Interviewer: Which surface of the target does this antibody Fv cover?

Designer: A mostly helical patch near the C-terminus of competence protein ComEA from Idiomarinaceae, where hydrophobic side chains lie among charged ones. All structures and outcomes here are computed, and none of these binders has been made or measured.

Interviewer: The target sequence is: MLYKTLMFASLLTPMAFTAPALAEPWQPAQAQAEAAQQAKVNINHASAEQLAHALRGVGMARAQAIIELRERLGGFTEIEQLLQVKGLGIRTLENNKDKIEL

The starting Fv is: VH: EVQLVQSGAEVKKPGSSVKVSCKASGYTYRINAVSWVRQAPGQGLEWMGEIVEIYGTPYYAQKFQGRVTITADESTSTAYMELSSLRSEDTAVYYCARYKILDPSSTYWGQGTLVTVSS VL: NFMLTQPHSVSESPGKTVTISCTRSSGSIDDVSVQWYQQRPGSAPTTVIYRNSERPSGVPDRFSGSIDSSSNSASLTISGLKTEDEADYYCQSREDSTDAGVFGGGTKLTVL

The predicted pose of the binder on its target:
Amino acid sequence: MLYKTLMFASLLTPMAFTAPALAEPWQPAQAQAEAAQQAKVNINHASAEQLAHALRGVGMARAQAIIELRERLGGFTEIEQLLQVKGLGIRTLENNKDKIEL
Amino acid sequence: EVQLVQSGAEVKKPGSSVKVSCKASGYTYRINAVSWVRQAPGQGLEWMGEIVEIYGTPYYAQKFQGRVTITADESTSTAYMELSSLRSEDTAVYYCARYKILDPSSTYWGQGTLVTVSS
Amino acid sequence: NFMLTQPHSVSESPGKTVTISCTRSSGSIDDVSVQWYQQRPGSAPTTVIYRNSERPSGVPDRFSGSIDSSSNSASLTISGLKTEDEADYYCQSREDSTDAGVFGGGTKLTVL
């Protein structure tokens, strides 16, 4: 019983409590900027799951079609290029324009 | 200065087709849409369809699906709308409109083309 | 498919304020972008509001657009009404599934 505790105690040493959050004062503007960045998705790097989660009106099938288009183009240079995805029209692009980055 | 000039008025018989052109000059936006909208005498505006010029992908109102064909020739900055199997209720002024996708701060309209369908 | 419903006509005196409603029949008005067009007799339409509330260059600031989620509607408001504002006004948006454009039935504004 005691040897198991000591062995797991040594494994817990890498769990050193680095409390960097306690060293920084609360920063509301910094938290808001991070939240705003998390609201956006990079269409050149995102997975299909990330796209379907982030983009309103885009399910997994269209998200996969976006990935396929990305591969054909060698990356997106304009968000309007998404209009080449079947079932992704001007309305869907307008609803998501503020959520998309390149 | 941007101008959209449409082809002239047409008189057509029922069962025939009409093809209206819309040529832009001075329009410089690469990724734009051309919409087609008609207005029967004394009636409101009715959206027929549109095309994303550079991609050639048309979108149609369900009412006109199967009768309308919208195309574009980017090299001449000209869009076309063809309506087949014409009926008297297709008598209308047909407008084209161009706008920059995602930034339609300016939408340019053609002068309209009167199409009269009568026997 | 949804419809945009507008009153057939509205009237108001010069200098007053008029509001033209545009109600979406099914689905949420918050899911669409609403444009407003002015059409004078014998003329092509012109844009007075785009993206719910933005004005093209050259449109007076007495034209404003708004969205009301609770009534599922858009509104065009014209303050300081002038006789040259007498025209037909159309709201327009797009279907979610087909991307097809949808016009309201139009509203005749009379300035008395």
């Amino acid at each position: 019983m005691l040897y198991k505790t000591l062995m797991f105690a040594s494994l817990l040493t890498p769990m050193a409590f680095t409390a960097p959050a306690l060293a920084e004062p609360w920063q509301p503007a910094q938290a808001q900027a991070e939240a705003a960045q998390q609201a956006k998705v990079n269409i050149n790097h995102a997975s299909a799951e990330q796209l379907a989660h982030a983009l309103r009106g885009v399910g997994m099938a269209r998200a996969q079609a976006i990935i396929e288009l990305r591969e054909r183009l060698g990356g997106f240079t304009e968000i309007e290029q998404l209009l080449q995805v079947k079932g992704l029209g001007i309305r869907t692009l307008e609803n998501n324009k503020d959520k998309i980055e390149l | 200065e941007v101008q959209l000039v449409q082809s002239g008025a047409e008189v057509k018989k029922p069962g025939s087709s009409v093809k209206v052109s819309c040529k832009a000059s001075g329009y410089t936006y690469r990724i734009n849409a051309v919409s087609w909208v008609r207005q029967a005498p004394g009636q409101g505006l009715e959206w027929m369809g549109e095309i994303v010029e550079i991609y050639g992908t048309p979108y149609y109102a369900q009412k006109f699906q199967g009768r309308v064909t919208i195309t574009a020739d980017e090299s001449t900055s000209t869009a076309y709308m063809e309506l087949s199997s014409l009926r008297s209720e297709d008598t209308a002024v047909y407008y084209c409109a161009r706008y920059k996708i995602l930034d339609p701060s300016s939408t340019y309209w053609g002068q309209g083309t009167l199409v009269t369908v009568s026997s | 498919n949804f419809m945009l419903t507008q009153p057939h006509s509205v009237s108001e005196s010069p200098g007053k304020t008029v509001t033209i409603s545009c109600t979406r029949s099914s689905g949420s008005i918050d899911d669409v972008s609403v444009q407003w067009y002015q059409q004078r007799p014998g003329s092509a339409p012109t844009t007075v509001i785009y993206r719910n509330s933005e004005r093209p260059s050259g449109v007076p600031d007495r034209f404003s657009g708004s969205i009301d989620s609770s009534s599922n509607s858009a509104s065009l408001t014209i303050s300081g009404l002038k006789t040259e504002d007498e025209a037909d006004y159309y709201c327009q948006s797009r279907e979610d599934s087909t991307d097809a454009g949808v016009f309201g039935g139009g509203t005749k504004l009379t300035v008395l």

How do they meet?

Designer: HC and LC mark the binder's heavy and light chains, each numbered sequentially. HC Arg30 forms a salt bridge with target Glu78, while HC Ile101 and Leu102 cover target Ile79, Leu83, Ile90 and Leu93. The light chain lies near target Arg91. Each mutant is compared with the parent, the best design so far.

Interviewer: What does HC Y55I do?

Designer: Predicted affinity stays about level, so the parent is kept. In CDR-H2, HC Tyr55 rests against target Gln81, Leu83 and Gln84, whereas isoleucine reaches only Leu83. The binder shifts, bringing HC Ile54 against target Gln81 and LC Asp96 against target Arg91, which may compensate.

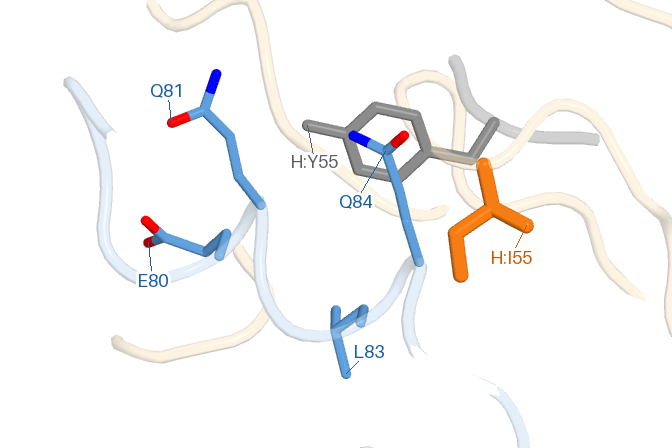
HC Y55I with target Glu80, Gln81, Leu83 and Gln84, showing the old side chain in gray, the new in orange and target residues in blue. Dashes in these pictures mark polar contacts in a single prediction; only those that persist from model to model count as bonds in the text.

Interviewer: And HC I31F?

Designer: Computed binding goes up sharply, and this becomes the parent. Both side chains lie against target Glu78 and Glu80 from CDR-H1, but the broader ring plausibly covers the glutamates' carbon stems better. HC Tyr29 also gains a hydrogen bond to target Glu80, and LC Arg51 a salt bridge to target Glu94.

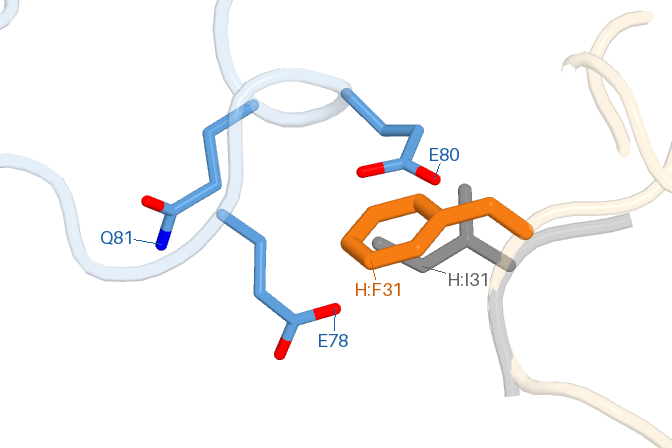
HC I31F beside target Glu78, Glu80 and Gln81.

Interviewer: How does LC V32E fare?

Designer: It is expected to hurt, and is set aside. The CDR-L1 valine only grazes target Arg91, while glutamate forms a salt bridge with it. However, LC Asp96 loses its own bridge to that arginine, and LC Asp99 its hydrogen bond to the backbone of target Ile90. The new pairing seems to displace existing ones.

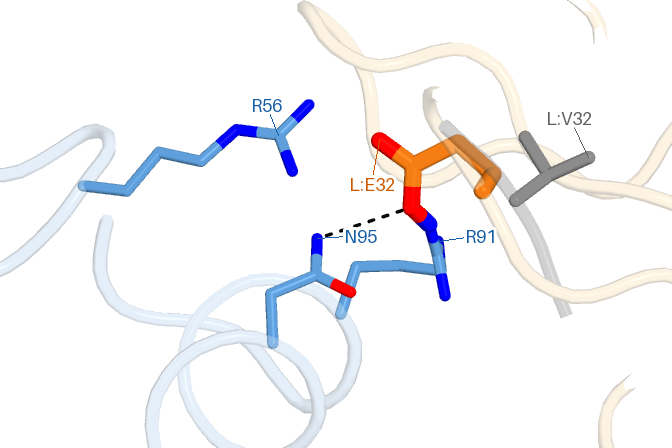
LC V32E with target Arg56, Arg91 and Asn95.

Interviewer: What about HC Y55F?

Designer: Predicted affinity falls, so tyrosine stays. Phenylalanine still lies against target Gln81, Leu83 and Gln84, and also meets Glu80, but it lacks the hydroxyl that hydrogen-bonds to Gln84 in this parent. That bond is the likely cost.

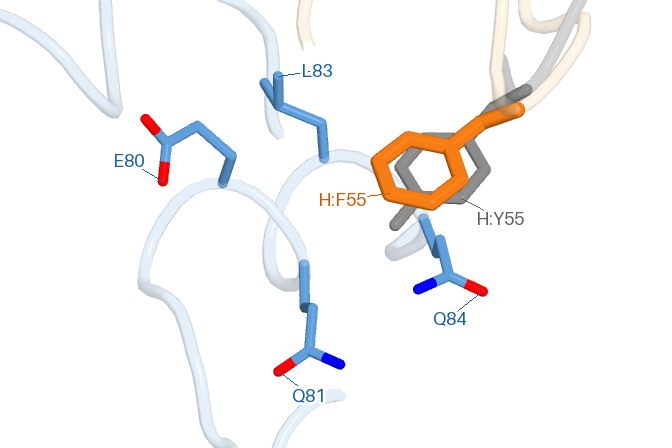
HC Y55F near target Glu80, Gln81, Leu83 and Gln84.

Interviewer: What happens with HC L102W?

Designer: This mutant is a poorer predicted binder. The CDR-H3 leucine nestles against target Ile79, Glu80 and Leu93. Tryptophan extends to Glu94 and Lys97 as well and hydrogen-bonds to Glu80, but HC Tyr29 and Tyr55 lose their hydrogen bonds, and HC Ile101 leaves target Leu83. Its bulk may unsettle its neighbors.

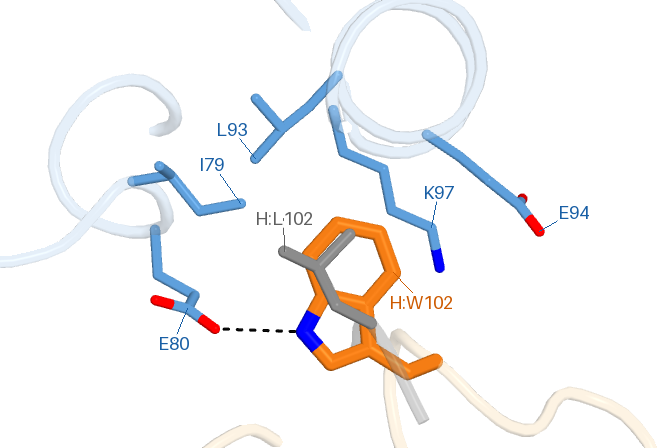
HC L102W among target Ile79, Glu80, Leu93, Glu94 and Lys97.

Interviewer: And HC L102F?

Designer: It is far less likely to bind, by the model, so leucine remains. The mutant cannot be placed reliably on the target, leaving no new contacts to interpret. A rigid ring may fit badly where leucine meets target Ile79 and Leu93.

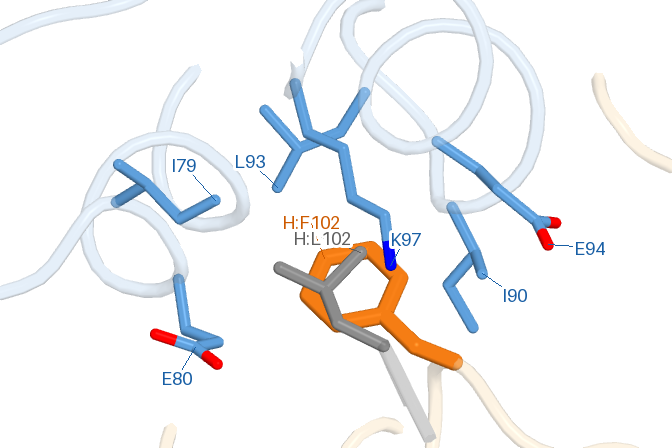
HC L102F with target Ile79, Glu80, Ile90, Leu93, Glu94 and Lys97.

Interviewer: What comes of LC V32E + LC R94D?

Designer: Predicted affinity rises, and both substitutions enter the parent. In CDR-L3, LC Arg94 sits against target Arg91, positive beside positive, and aspartate turns that into a salt bridge. LC Glu32 hydrogen-bonds to target Asn95, while LC Asp96 lets go of target Arg91. Since V32E alone hurts, R94D makes the difference here, probably by relieving repulsion. Whether LC Glu32 now contributes is unresolved.

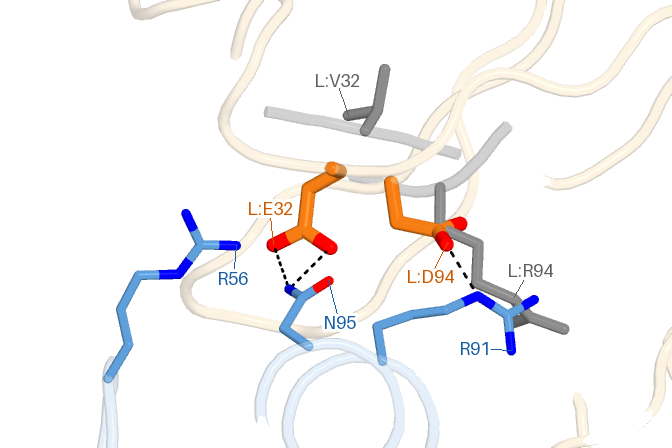
LC V32E + LC R94D with target Arg56, Arg91 and Asn95.

Interviewer: How about HC F31I + LC E32R?

Designer: Computed binding goes down, and neither is kept. Without the ring, HC position 31 touches target Glu80 but no longer Glu78. LC Arg32 gives up the bond to target Asn95 and lies against the like-charged Arg91. Either change could be responsible.

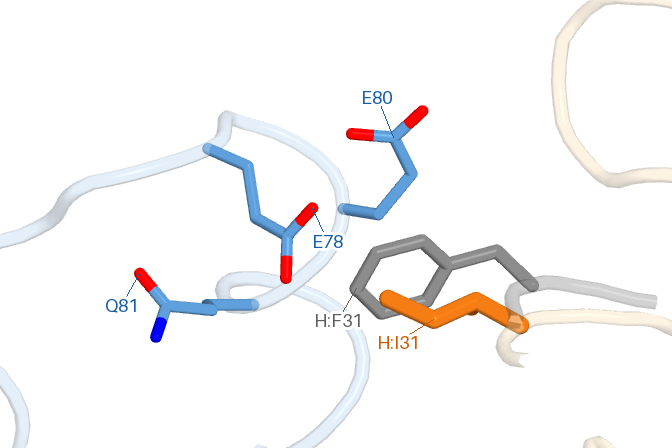
The HC F31I substitution beside target Glu78, Glu80 and Gln81.

Interviewer: What does HC Y55L + LC E32G give?

Designer: A much poorer predicted binder, with no dependable placement on the target. The pair removes the groups that hydrogen-bond to target Gln84 and Asn95, and glycine may loosen CDR-L1, but their effects cannot be separated. The parent stands.

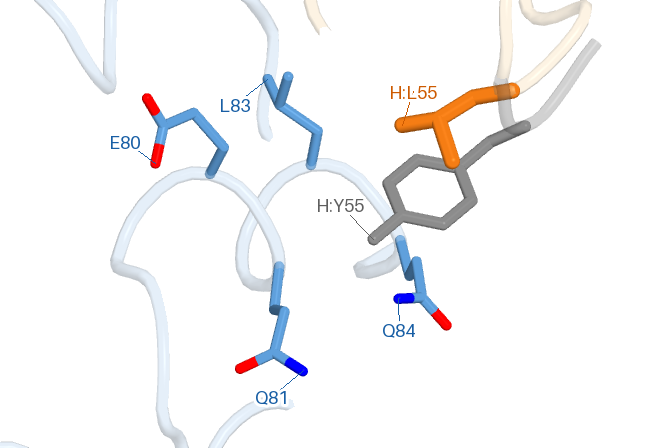
The HC Y55L substitution with target Glu80, Gln81, Leu83 and Gln84.

Interviewer: And HC F31R + LC D94E?

Designer: Predicted affinity falls steeply, so both are dropped. HC Arg31 replaces the ring's contact with target Glu78 by a salt bridge, but neighboring HC Arg30 loses its bridge to the same residue. HC Tyr55 also loses its bond to target Gln84. LC Glu94 pairs with target Arg91 as aspartate does, which makes the heavy-chain substitution the likelier cause, though it is not isolated.

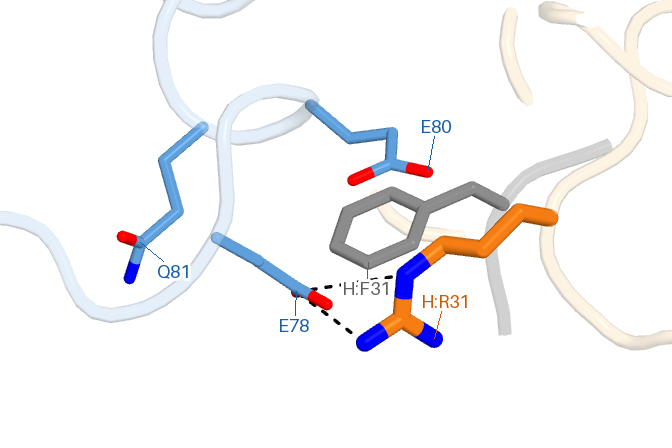
The HC F31R substitution near target Glu78, Glu80 and Gln81.

Interviewer: What is the effect of HC E50S + HC Y59W?

Designer: Together these CDR-H2 substitutions are expected to hurt, and are left out. HC Glu50 forms a salt bridge with target Arg91, whereas the short serine makes no lasting contact. HC Tyr59 rests on target Gly89, and tryptophan meets Ile90 instead. The lost charge pair is a plausible cause, but the larger ring could matter too.

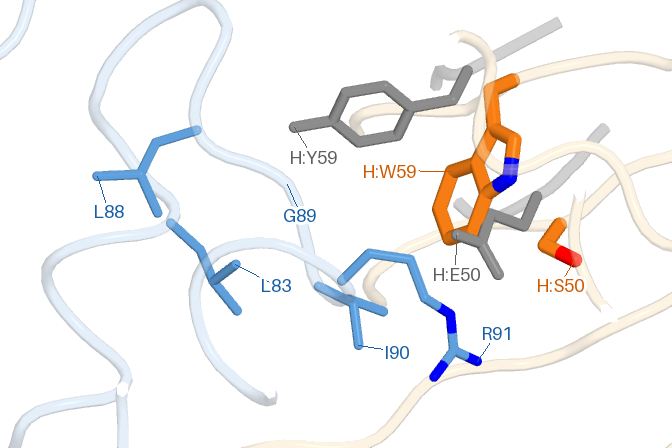
HC E50S + HC Y59W with target Leu83, Leu88, Gly89, Ile90 and Arg91.

Interviewer: How does HC I101L compare?

Designer: Computed binding goes down a long way, so isoleucine stays. From CDR-H3 it touches both target Leu83 and Ile90, while leucine keeps Ile90 but trades Leu83 for Glu80. Polar contacts rearrange too, with LC Glu32 moving from target Asn95 to Arg91. These side chains are isomers, which suggests that the position of the branch matters for the fit.

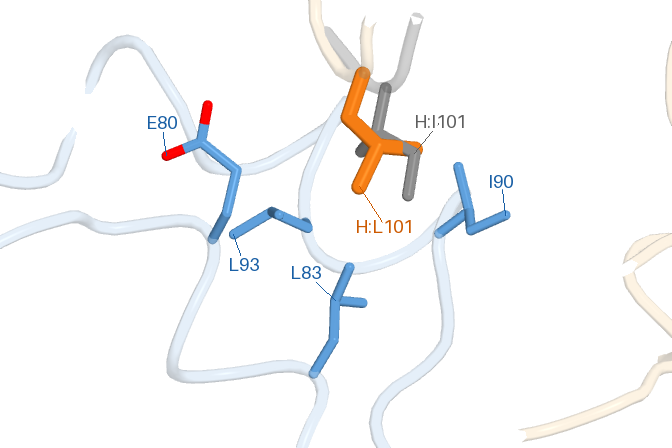
HC I101L among target Glu80, Leu83, Ile90 and Leu93.

Interviewer: What about HC Y55N?

Designer: By the model, it is much less likely to bind, and it is not adopted. Asparagine hydrogen-bonds to the backbone of target Leu83 but gives up tyrosine's packing across Gln81, Leu83 and Gln84, and its bond to Gln84. The binder shifts as well. A small polar group apparently cannot replace that broad contact.

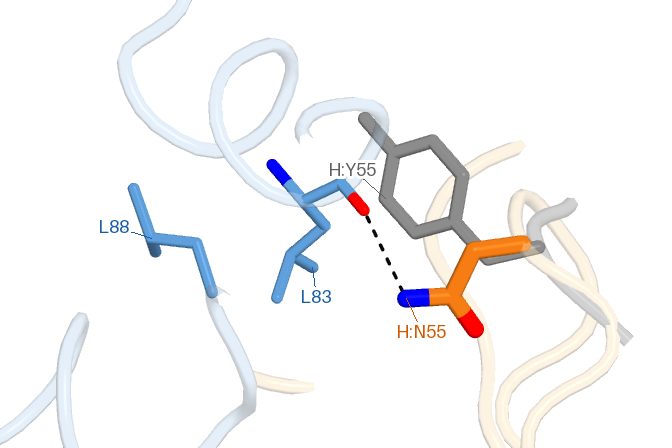
HC Y55N with target Leu83 and Leu88, the old binder overlaid on the new pose.

Interviewer: And LC D94Y?

Designer: This is a better predicted binder and becomes the parent. Tyrosine loses aspartate's salt bridge but still lies against target Arg91. LC Glu32 now presses on that arginine too, and LC Arg51 on target Lys97. Aromatic rings often pair well with arginine, so this position may want close contact without repulsion more than it wants a negative charge.

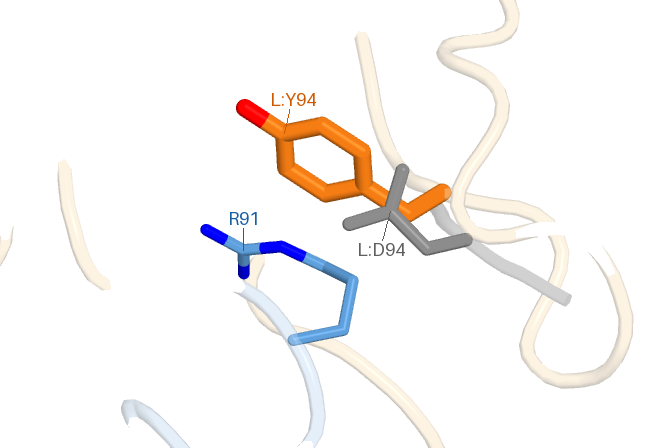
LC D94Y beside target Arg91.

Interviewer: What does HC Y55L do by itself?

Designer: Predicted affinity falls, and tyrosine is retained. Leucine still touches target Leu83 and Gln84 but cannot make the side-chain hydrogen bond to Gln84. As with phenylalanine, this points to a useful role for the hydroxyl.

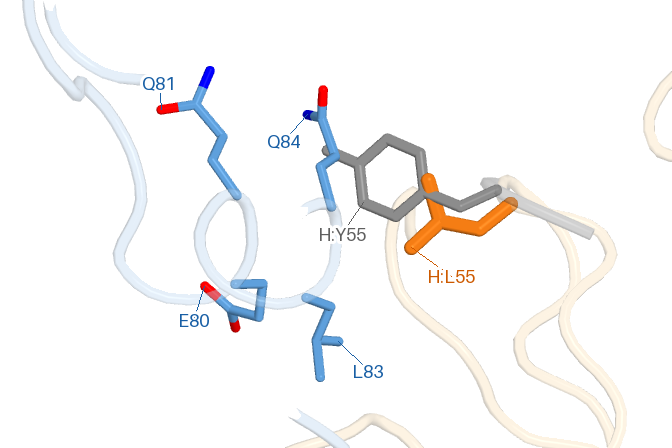
HC Y55L near target Glu80, Gln81, Leu83 and Gln84.

Interviewer: How does HC L102Y + LC R51K fare?

Designer: The pair is expected to hurt badly and is not kept. HC Tyr102 hydrogen-bonds to target Glu80 but loses leucine's contacts with Ile79 and Leu93. In CDR-L2, LC Lys51 keeps the salt bridge to target Glu94 and no longer sits against Lys97. The lost hydrophobic contact is the likelier explanation, given how other rings fare at HC position 102, but the lysine may share the blame.

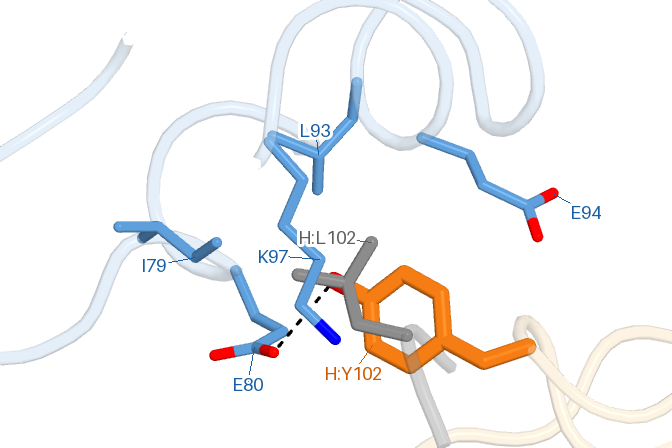
The HC L102Y substitution among target Ile79, Glu80, Leu93, Glu94 and Lys97.

Interviewer: What happens with HC I101K?

Designer: Computed binding goes down sharply, leaving the parent in place. No trustworthy arrangement of the complex emerges, so contacts cannot explain the result. Presumably a charged side chain is poorly tolerated where isoleucine meets the nonpolar target Leu83 and Ile90.

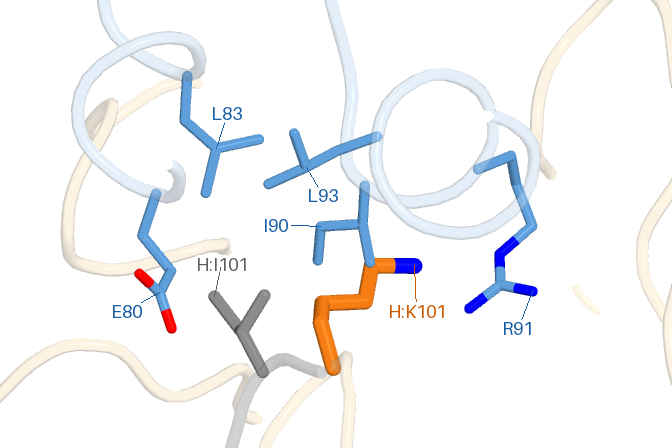
HC I101K overlaid on the parent's pose, with target Glu80, Leu83, Ile90, Arg91 and Leu93.

Interviewer: Which design is best overall?

Designer: The one carrying HC I31F + LC V32E + LC R94Y relative to the start. It is a far better predicted binder than the starting Fv, and its interface is modelled with confidence.

Its sequence is: VH: EVQLVQSGAEVKKPGSSVKVSCKASGYTYRFNAVSWVRQAPGQGLEWMGEIVEIYGTPYYAQKFQGRVTITADESTSTAYMELSSLRSEDTAVYYCARYKILDPSSTYWGQGTLVTVSS VL: NFMLTQPHSVSESPGKTVTISCTRSSGSIDDESVQWYQQRPGSAPTTVIYRNSERPSGVPDRFSGSIDSSSNSASLTISGLKTEDEADYYCQSYEDSTDAGVFGGGTKLTVL

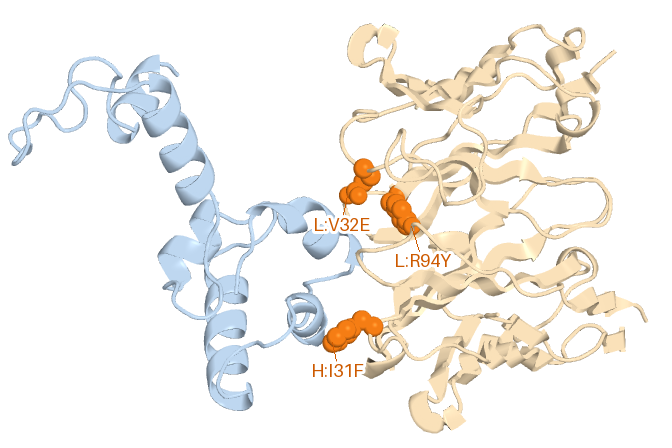
The whole final complex, with the target in pale blue, the binder in pale orange and side chains that differ from the start as orange spheres.

Interviewer: So what does this target want from a binder?

Designer: At the center, the predictions favor aliphatic side chains of a particular shape: HC Ile101 against target Leu83 and Ile90, and HC Leu102 against target Ile79 and Leu93. Beside them they favor rings, with HC Phe31 over target Glu78 and Glu80, and HC Tyr55 covering target Leu83 while hydrogen-bonding to Gln84. Only isoleucine matches that tyrosine, in the starting design and with a shifted pose.

Around target Arg91, the preferred combination is aromatic LC Tyr94 with acidic LC Glu32. Salt bridges from HC Arg30 to target Glu78 and from LC Arg51 to target Glu94 complete the modelled interface.

The predictions argue against rings at HC position 102, altered branching or a positive charge at HC position 101, and arginine facing target Arg91. They also discourage adding a salt bridge or hydrogen bond that takes its partner from a neighboring residue.